Client: My target is a SnoaL-like domain-containing protein from Streptomyces, and I have an 86-residue minibinder. How does it sit?

Target sequence: MELATVLDRLAVDTLVTEYARAVAGGDPEACRPLCVPGAVLDDPVLDVRQENRGRTVPRPEGRDEGPRPYQHLIVNRRVAFERREGEVGDLAVVDADFVTPMRSNGPGRIADTVRGGRYRMRGVRTAEGWRLSEVVAQEVWQGGASVAGPN

Starting binder: KDKDKDKDDDEDDDDRKKMRKEIAELLALLLRLQKRFAKYGSEYQREILQAIIDALEFARNSGNMKQVLYVLKQAVSEFFSNYVSS

Modelled complex:
Amino acid sequence: MELATVLDRLAVDTLVTEYARAVAGGDPEACRPLCVPGAVLDDPVLDVRQENRGRTVPRPEGRDEGPRPYQHLIVNRRVAFERREGEVGDLAVVDADFVTPMRSNGPGRIADTVRGGRYRMRGVRTAEGWRLSEVVAQEVWQGGASVAGPN
Amino acid sequence: KDKDKDKDDDEDDDDRKKMRKEIAELLALLLRLQKRFAKYGSEYQREILQAIIDALEFARNSGNMKQVLYVLKQAVSEFFSNYVSS
Repeated sequence: MELATVLDRLAVDTLVTEYARAVAGGDPEACRPLCVPGAVLDDPVLDVRQENRGRTVPRPEGRDEGPRPYQHLIVNRRVAFERREGEVGDLAVVDADFVTPMRSNGPGRIADTVRGGRYRMRGVRTAEGWRLSEVVAQEVWQGGASVAGPN
Repeated sequence: KDKDKDKDDDEDDDDRKKMRKEIAELLALLLRLQKRFAKYGSEYQREILQAIIDALEFARNSGNMKQVLYVLKQAVSEFFSNYVSS
């Protein structure tokens, strides 16, 4: 594998890792530098906190909300290039699986539930380097509450 | 013989037992690894490892065991490839 190809693959894979960290950290500002302006983010893990948007009343932390992510594992990553000319406008596609342990009411529980699915992501080479242009979650599933009773 | 619900239950129970055994084996491996990474790992590596352990414990207690285990086996494999075998 040529060095330039390895570096491009590493750069795209790094974007995926940094996206996972941003989602797990719950800071929407952390996603912005990873993406082009107007990037499409169709990801239910990102949307968990947005259920409460549009309300004008302050909402106390932990009052009436479901579990929140505290880690976001993106695995089984497959990076392919649809265009790789070594110039602005090159295109990458990433397919991956993800799993997201979630908890309520802060640290003190291992996990209340786990969400998962598949990602289709797209990246584009810009003048500033590779950036995400699309993240779409597909085949999303969620585990229920723990089954009562030991094994 | 066609009324042998134990055979039908055994097959479904057998699959669940196999998955629980696999989860237990993975947890045992990861908990030993966690002790080593407490000494030599970065904070990020320890957080990833703890998250995999958390999700496996959830899967052991969950009716949605198969989907969670499939993805977590990939996460374990990649953790080893990235931070243990390389």

Consultant: The structures and outcomes here are all unverified model predictions, not measurements. The binder lays its third and fourth helices across the target's strands and loops. Helix 3 runs from Tyr44, against target Arg21, to Phe58, against target Asp112, Thr113, Val114, Gly143 and Gly144. Helix 4 covers target Trp141, Val99, Asp97, Val75 and Asn76. Each step makes changes to the best binder so far, the reference.

Client: What about R20Q, Q67L, A75V and E78Q together?

Consultant: Binder Arg20 has no lasting contact, Gln67 rests on target Trp141, and Ala75 grazes target Val75. Glu78 lies against that valine and hydrogen-bonds to the target's Asn76 backbone. The set is predicted to be severely damaging, leaving no reliable placement. Crowding at 75 or a weakened hydrogen bond could be responsible.

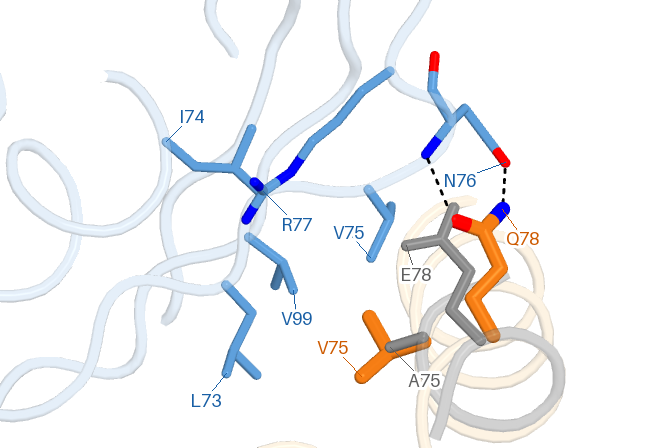
E78Q and A75V near target Val75 and Asn76, with old side chains gray, new ones orange and target residues blue. These views use one predicted model apiece and draw its polar contacts as dashes; the discussion ignores those that don't recur across predictions.

Client: And L72M?

Consultant: Leu72, in helix 4, sits on target Val99. The change is predicted to diminish binding. Methionine keeps that contact, and binder Ala51 even gains one with target Pro101, so the contacts don't explain it.

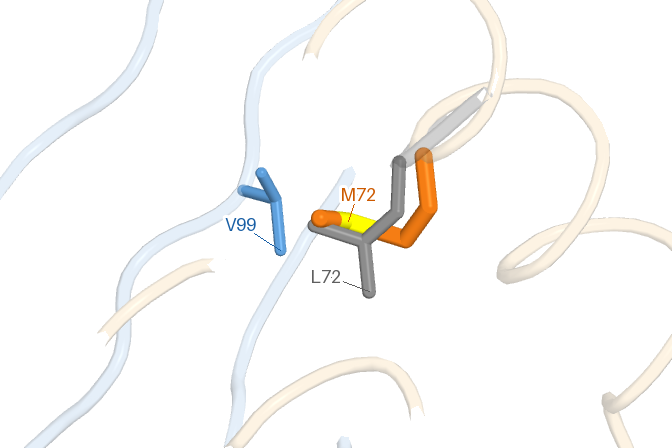
L72M beside target Val99.

Client: What does Y70R do?

Consultant: The binder's Tyr70, in helix 4, only brushes target Asn76 and Asp97. Arginine is predicted to be tolerated, with no real gain, so the reference stays. It brings a like charge near target Arg118, apparently at little net cost.

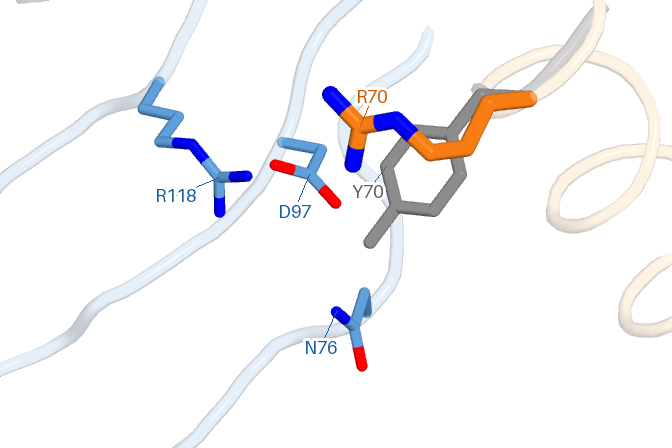
Y70R with target Asn76, Asp97 and Arg118.

Client: How about F58S?

Consultant: Phe58 spreads its ring over target residues 112 to 114 and both glycines, 143 and 144. This step is predicted to be damaging. Serine scarcely reaches target residues 111 to 114, and is probably too small to cover the patch.

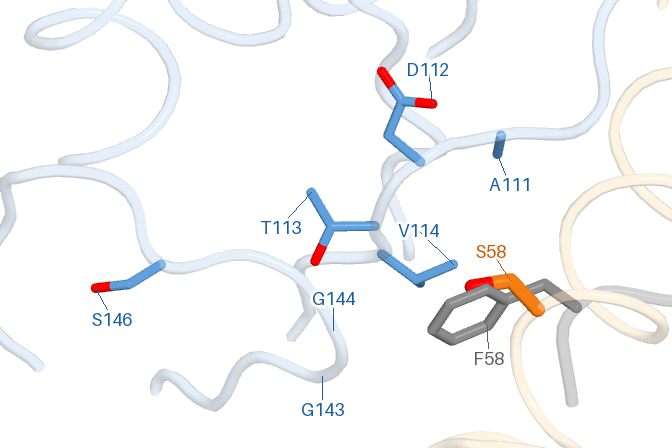
F58S with target Asp112, Thr113, Val114, Gly143 and Gly144.

Client: Take S62V, N64L, Q67W and E78Y.

Consultant: In the binder's loop between helices 3 and 4, Ser62 is free of the target and Asn64 skims target Trp141 to Gly143. Gln67 meets target Trp141, and Glu78 holds the Asn76 backbone. Predicted binding is greatly diminished, and no convincing complex forms. Losing Glu78's hydrogen bond is one possible cause among several.

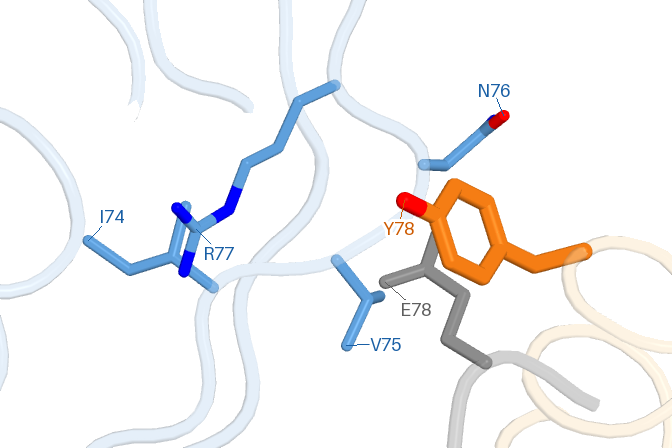
E78Y, laid onto the earlier design's pose, near target Val75 and Asn76.

Client: What happens with G63D?

Consultant: Gly63, in that same loop, makes no regular contact. The change is predicted to boost binding, and it becomes the reference. Aspartate only grazes target Gly144 and Ala145, which explains little; it may steady the loop by replacing a flexible glycine.

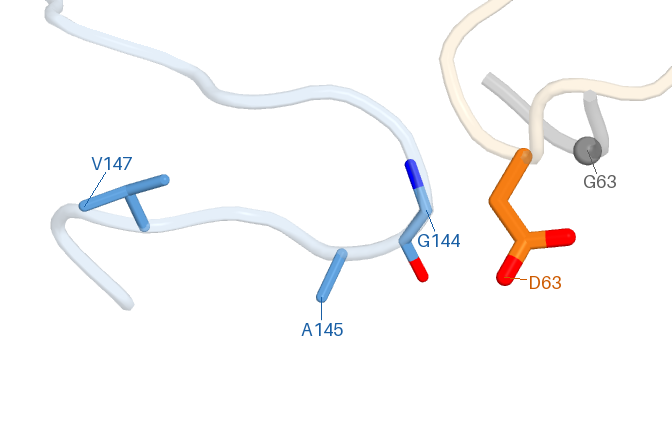
G63D near target Gly144 and Ala145.

Client: And Y44K, I48Q, A55G and Q74E?

Consultant: Tyr44 leans on target Arg21, Ile48 on target Gln71 and Leu73, and Gln74 on target Val75 and Asn76. Ala55 just reaches target Val114. Together the changes are predicted to be highly damaging, and the binder finds no dependable position. Lysine may repel Arg21, while glycine could loosen helix 3.

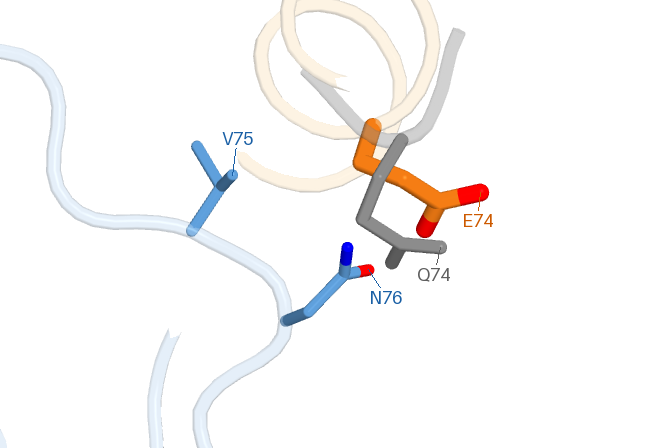
Q74E beside target Val75 and Asn76.

Client: What if L72M is paired with N82D?

Consultant: Leu72 covers target Val99, while Asn82, farther along helix 4, is clear of the target. The pair is predicted to diminish binding. Methionine still meets Val99, and aspartate finds no partner. Given its earlier result alone, methionine is the likelier cause, perhaps because it is more flexible than leucine.

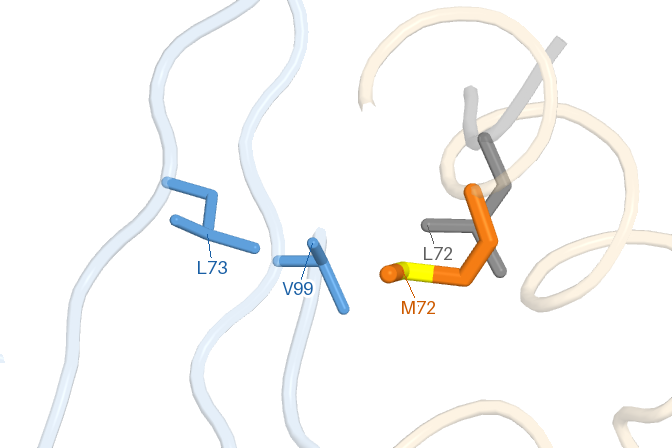
L72M with target Leu73 and Val99.

Client: How do M19L, E47Q, N64Q and Y70R fare?

Consultant: Met19 is off the interface, Glu47 brushes target Gln71, and binder Tyr70 skims target Asn76 and Asp97. In this reference, Asn64 rests on target Trp141 and hydrogen-bonds to the Gln142 backbone. The step is predicted to be damaging. Arg70 forms a salt bridge with target Asp97, though still near Arg118, but Gln64 loses both of asparagine's interactions. The longer amide may fit the loop poorly.

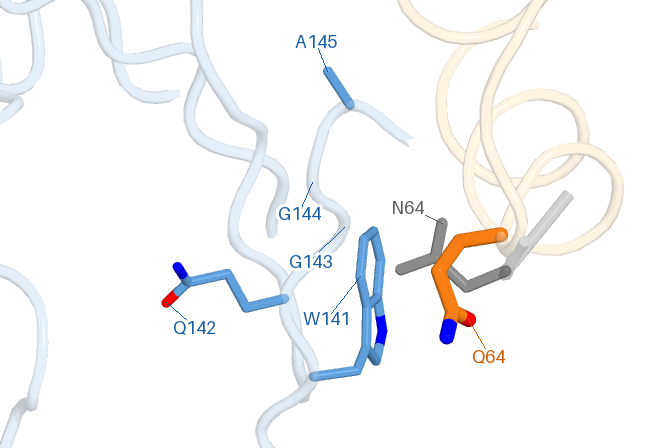
N64Q with target Trp141, Gln142 and Gly143.

Client: What about D9K and R46K?

Consultant: Neither Asp9 in helix 1 nor Arg46 in helix 3 keeps contact with the target. The prediction is diminished binding. Neither lysine engages it, and binder Val71 slips off target Asp97. Any effect seems indirect, and the contacts give no clear cause.

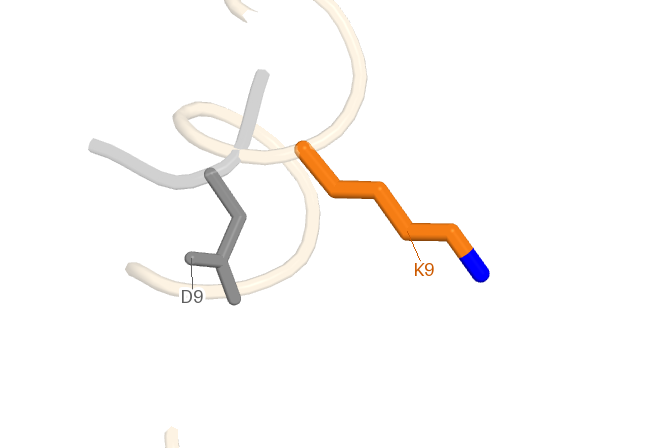
D9K, with no target residue near enough to be drawn.

Client: And A51L with A75V?

Consultant: Ala51 sits against target Gln71, and Ala75 lightly touches target Leu73 and Val75. This is predicted to be very damaging, with no trustworthy binding arrangement. One or both sites probably lack room for a larger side chain; both steps containing A75V have gone this way.

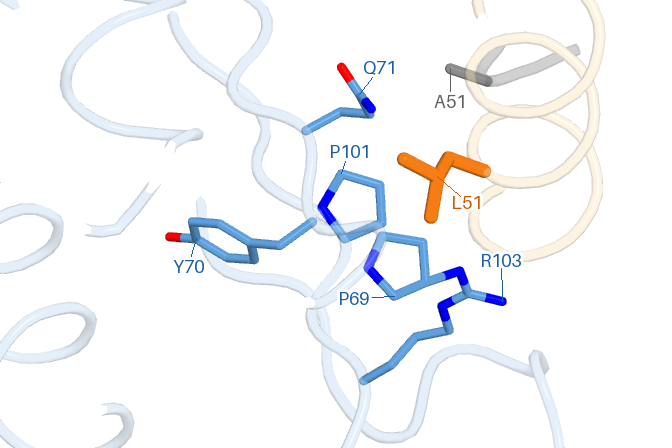
A51L with target Tyr70, Gln71 and Pro101.

Client: Consider I48Q, S62N, N64Q and Q67W.

Consultant: Ile48 lies on target Gln71 and Leu73, and Ser62 grazes target Gly143 and Gly144. Asn64 and Gln67 share target Trp141, with Asn64 also bonding to the Gln142 backbone. These changes are predicted to diminish binding. Trp67 spreads over target residues 114 to 116, Trp141 and Gln142, but the other three lose most or all of their contact. Those losses plausibly outweigh the added surface.

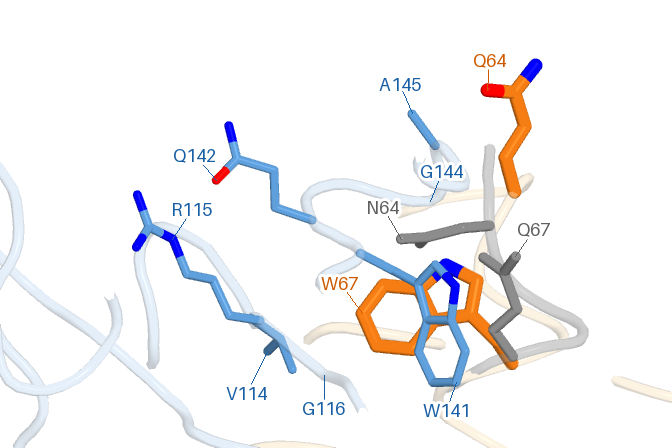
Q67W and N64Q with target Val114, Arg115, Trp141 and Gln142.

Client: What do D54Q and F58T do?

Consultant: Asp54 touches and hydrogen-bonds to the target's Tyr70, and Phe58 covers target residues 112 to 114 and Gly143. A large drop in binding is predicted. Gln54 keeps the Tyr70 bond and adds one to the target's Arg109 backbone, while Thr58 bonds to the Ala111 backbone and meets Thr113, Val114 and Gly144. Extra hydrogen bonds apparently cannot replace the aromatic ring, the aspartate's charge, or both.

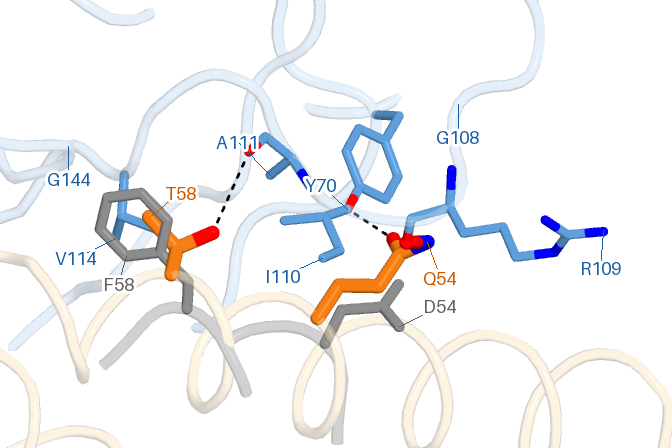
F58T and D54Q with target Tyr70, Arg109, Ala111 and Val114.

Client: How about A55I and V68I?

Consultant: Ala55 hardly reaches target Val114, and Val68 rests on target Trp141. The pair is predicted to be advantageous, and joins G63D in the reference. Ile55 contacts target Val99, Pro101 and Val114, and Ile68 spans Val114 and Trp141, although binder Val71 leaves target Asp97. The larger side chains probably fill spare room over this hydrophobic surface, though their shares can't be separated.

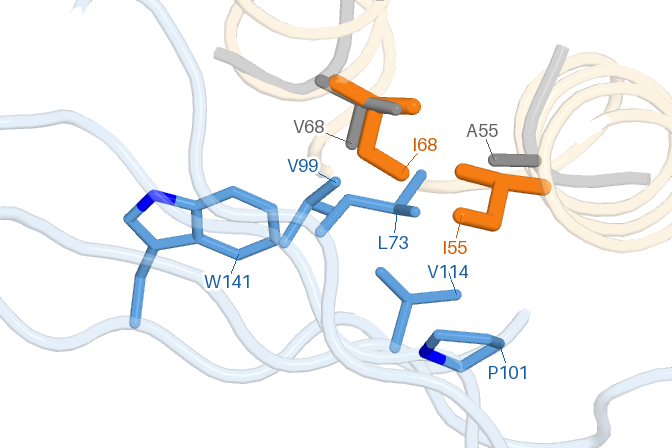
A55I and V68I with target Val99, Pro101, Val114 and Trp141.

Client: And D54V with N64L?

Consultant: Asp54 still bonds to target Tyr70. Asn64 now lies on target Trp141 and Gly143, bonding to the latter's backbone. This is predicted to diminish binding sharply. Val54 meets only target Ile110, Leu64 only Trp141, and binder Ile48 loses target Gln71. Neither new side chain can hydrogen-bond, a likely reason.

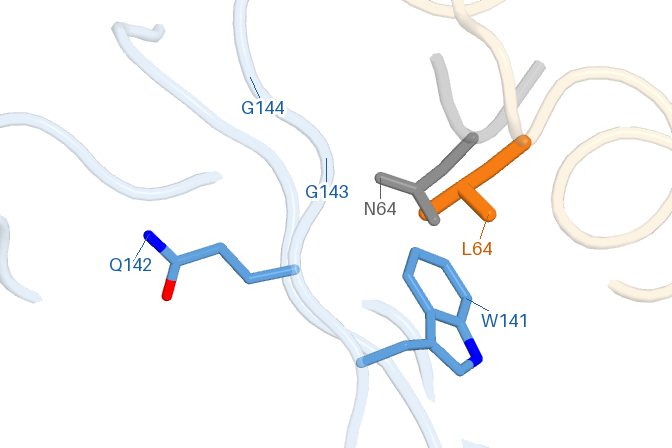
N64L with target Trp141, Gln142 and Gly143.

Client: What of E47S, D54A, F58I and E78I?

Consultant: Glu47 brushes target Gln71, Asp54 bonds to target Tyr70, Phe58 covers the patch around target Val114, and Glu78 bonds to the target's Asn76 backbone. The combination is predicted to be severely damaging, and yields no credible docking. Removing two hydrogen-bonding groups and the ring at once probably costs too much.

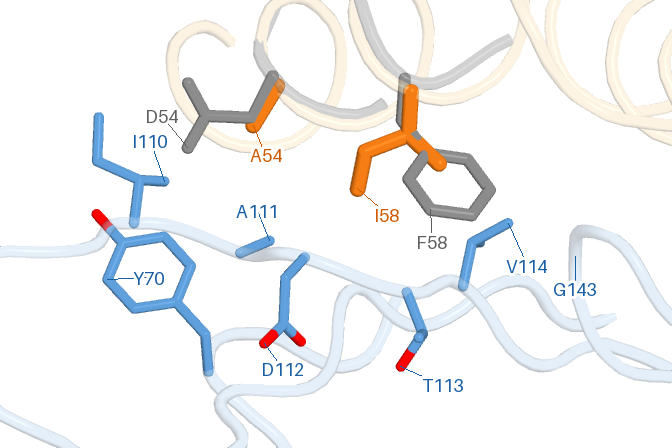
F58I and D54A with target Tyr70, Thr113, Val114 and Gly143.

Client: How do Y44E, N61G, Q67R and V71L turn out?

Consultant: Tyr44 lies against target Arg21, Asn61 skims target Ala145, Gln67 rests on target Trp141, and Val71 on target Val99. The set is predicted to boost binding, and all four enter the reference. Glu44 forms a salt bridge with Arg21, Arg67 stays on Trp141, Leu71 spans target Asp97, Val99 and Trp141, and Gly61 has no contact. Binder Tyr70 gains a hydrogen bond to target Asn76, while Ile48 loses its contacts and Asn64 leaves target Gly143. Charge pairing and fuller packing are plausible reasons, but neither is isolated.

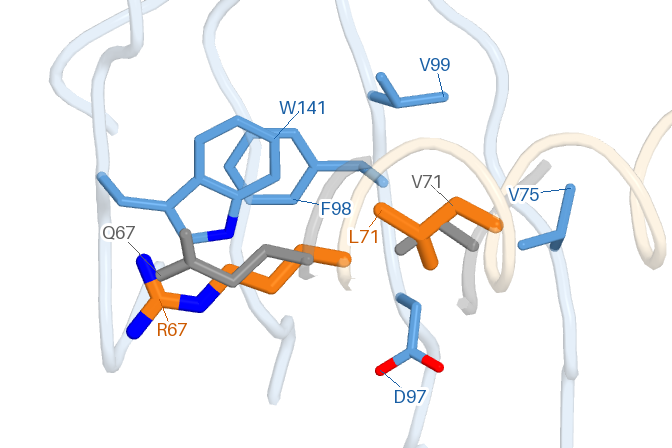
V71L and Q67R with target Asp97, Val99 and Trp141.

Client: And R60M, R67P, L71I and S81A?

Consultant: Arg60 and Ser81 are off the interface. Arg67 touches target Trp141, and Leu71 touches it along with Asp97 and Val99. The changes are predicted to be tolerated, without displacing the reference. Pro67 keeps Trp141, Ile71 trades it for target Phe98, and binder Leu72 loses Val99. The packing seems to shift with little net effect.

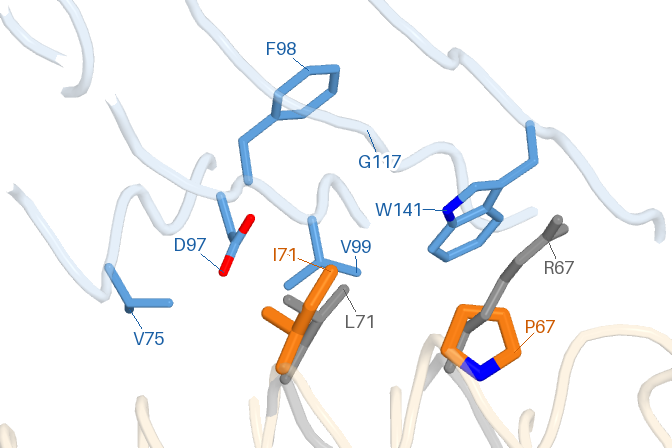
L71I and R67P with target Asp97, Phe98, Val99 and Trp141.

Client: Which design is best overall?

Consultant: The one carrying Y44E, A55I, N61G, G63D, Q67R, V68I and V71L. Its modelled interface is confident, and it is predicted to bind far better than the start.

Final binder: KDKDKDKDDDEDDDDRKKMRKEIAELLALLLRLQKRFAKYGSEEQREILQAIIDILEFARGSDNMKRILYLLKQAVSEFFSNYVSS

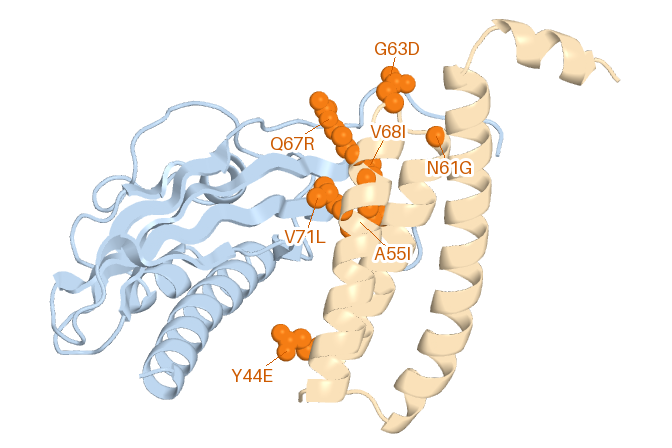
The final complex, with the target pale blue, the binder pale orange and side chains that differ from the start as orange spheres.

Client: So what does this target want from a binder?

Consultant: The predictions favor a hydrophobic center: binder Ile55, Ile68, Leu71 and Leu72 over target Val99, Pro101, Val114 and Trp141, with Phe58's ring beside them. Around it they favor polar partners: Glu44 for target Arg21, Asp54 for target Tyr70, and Gln74 and Glu78 along target Val75 and Asn76. In the binder's loop they favor Asp63, with Asn64 against target Trp141. Binder positions 67 and 70 appear more forgiving.

They argue against serine at 58 and methionine at 72, each tested alone. From grouped changes, and so less certainly, they also disfavor enlarging Ala51 or Ala75, putting lysine opposite target Arg21, and replacing Asp54, Asn64 or Glu78.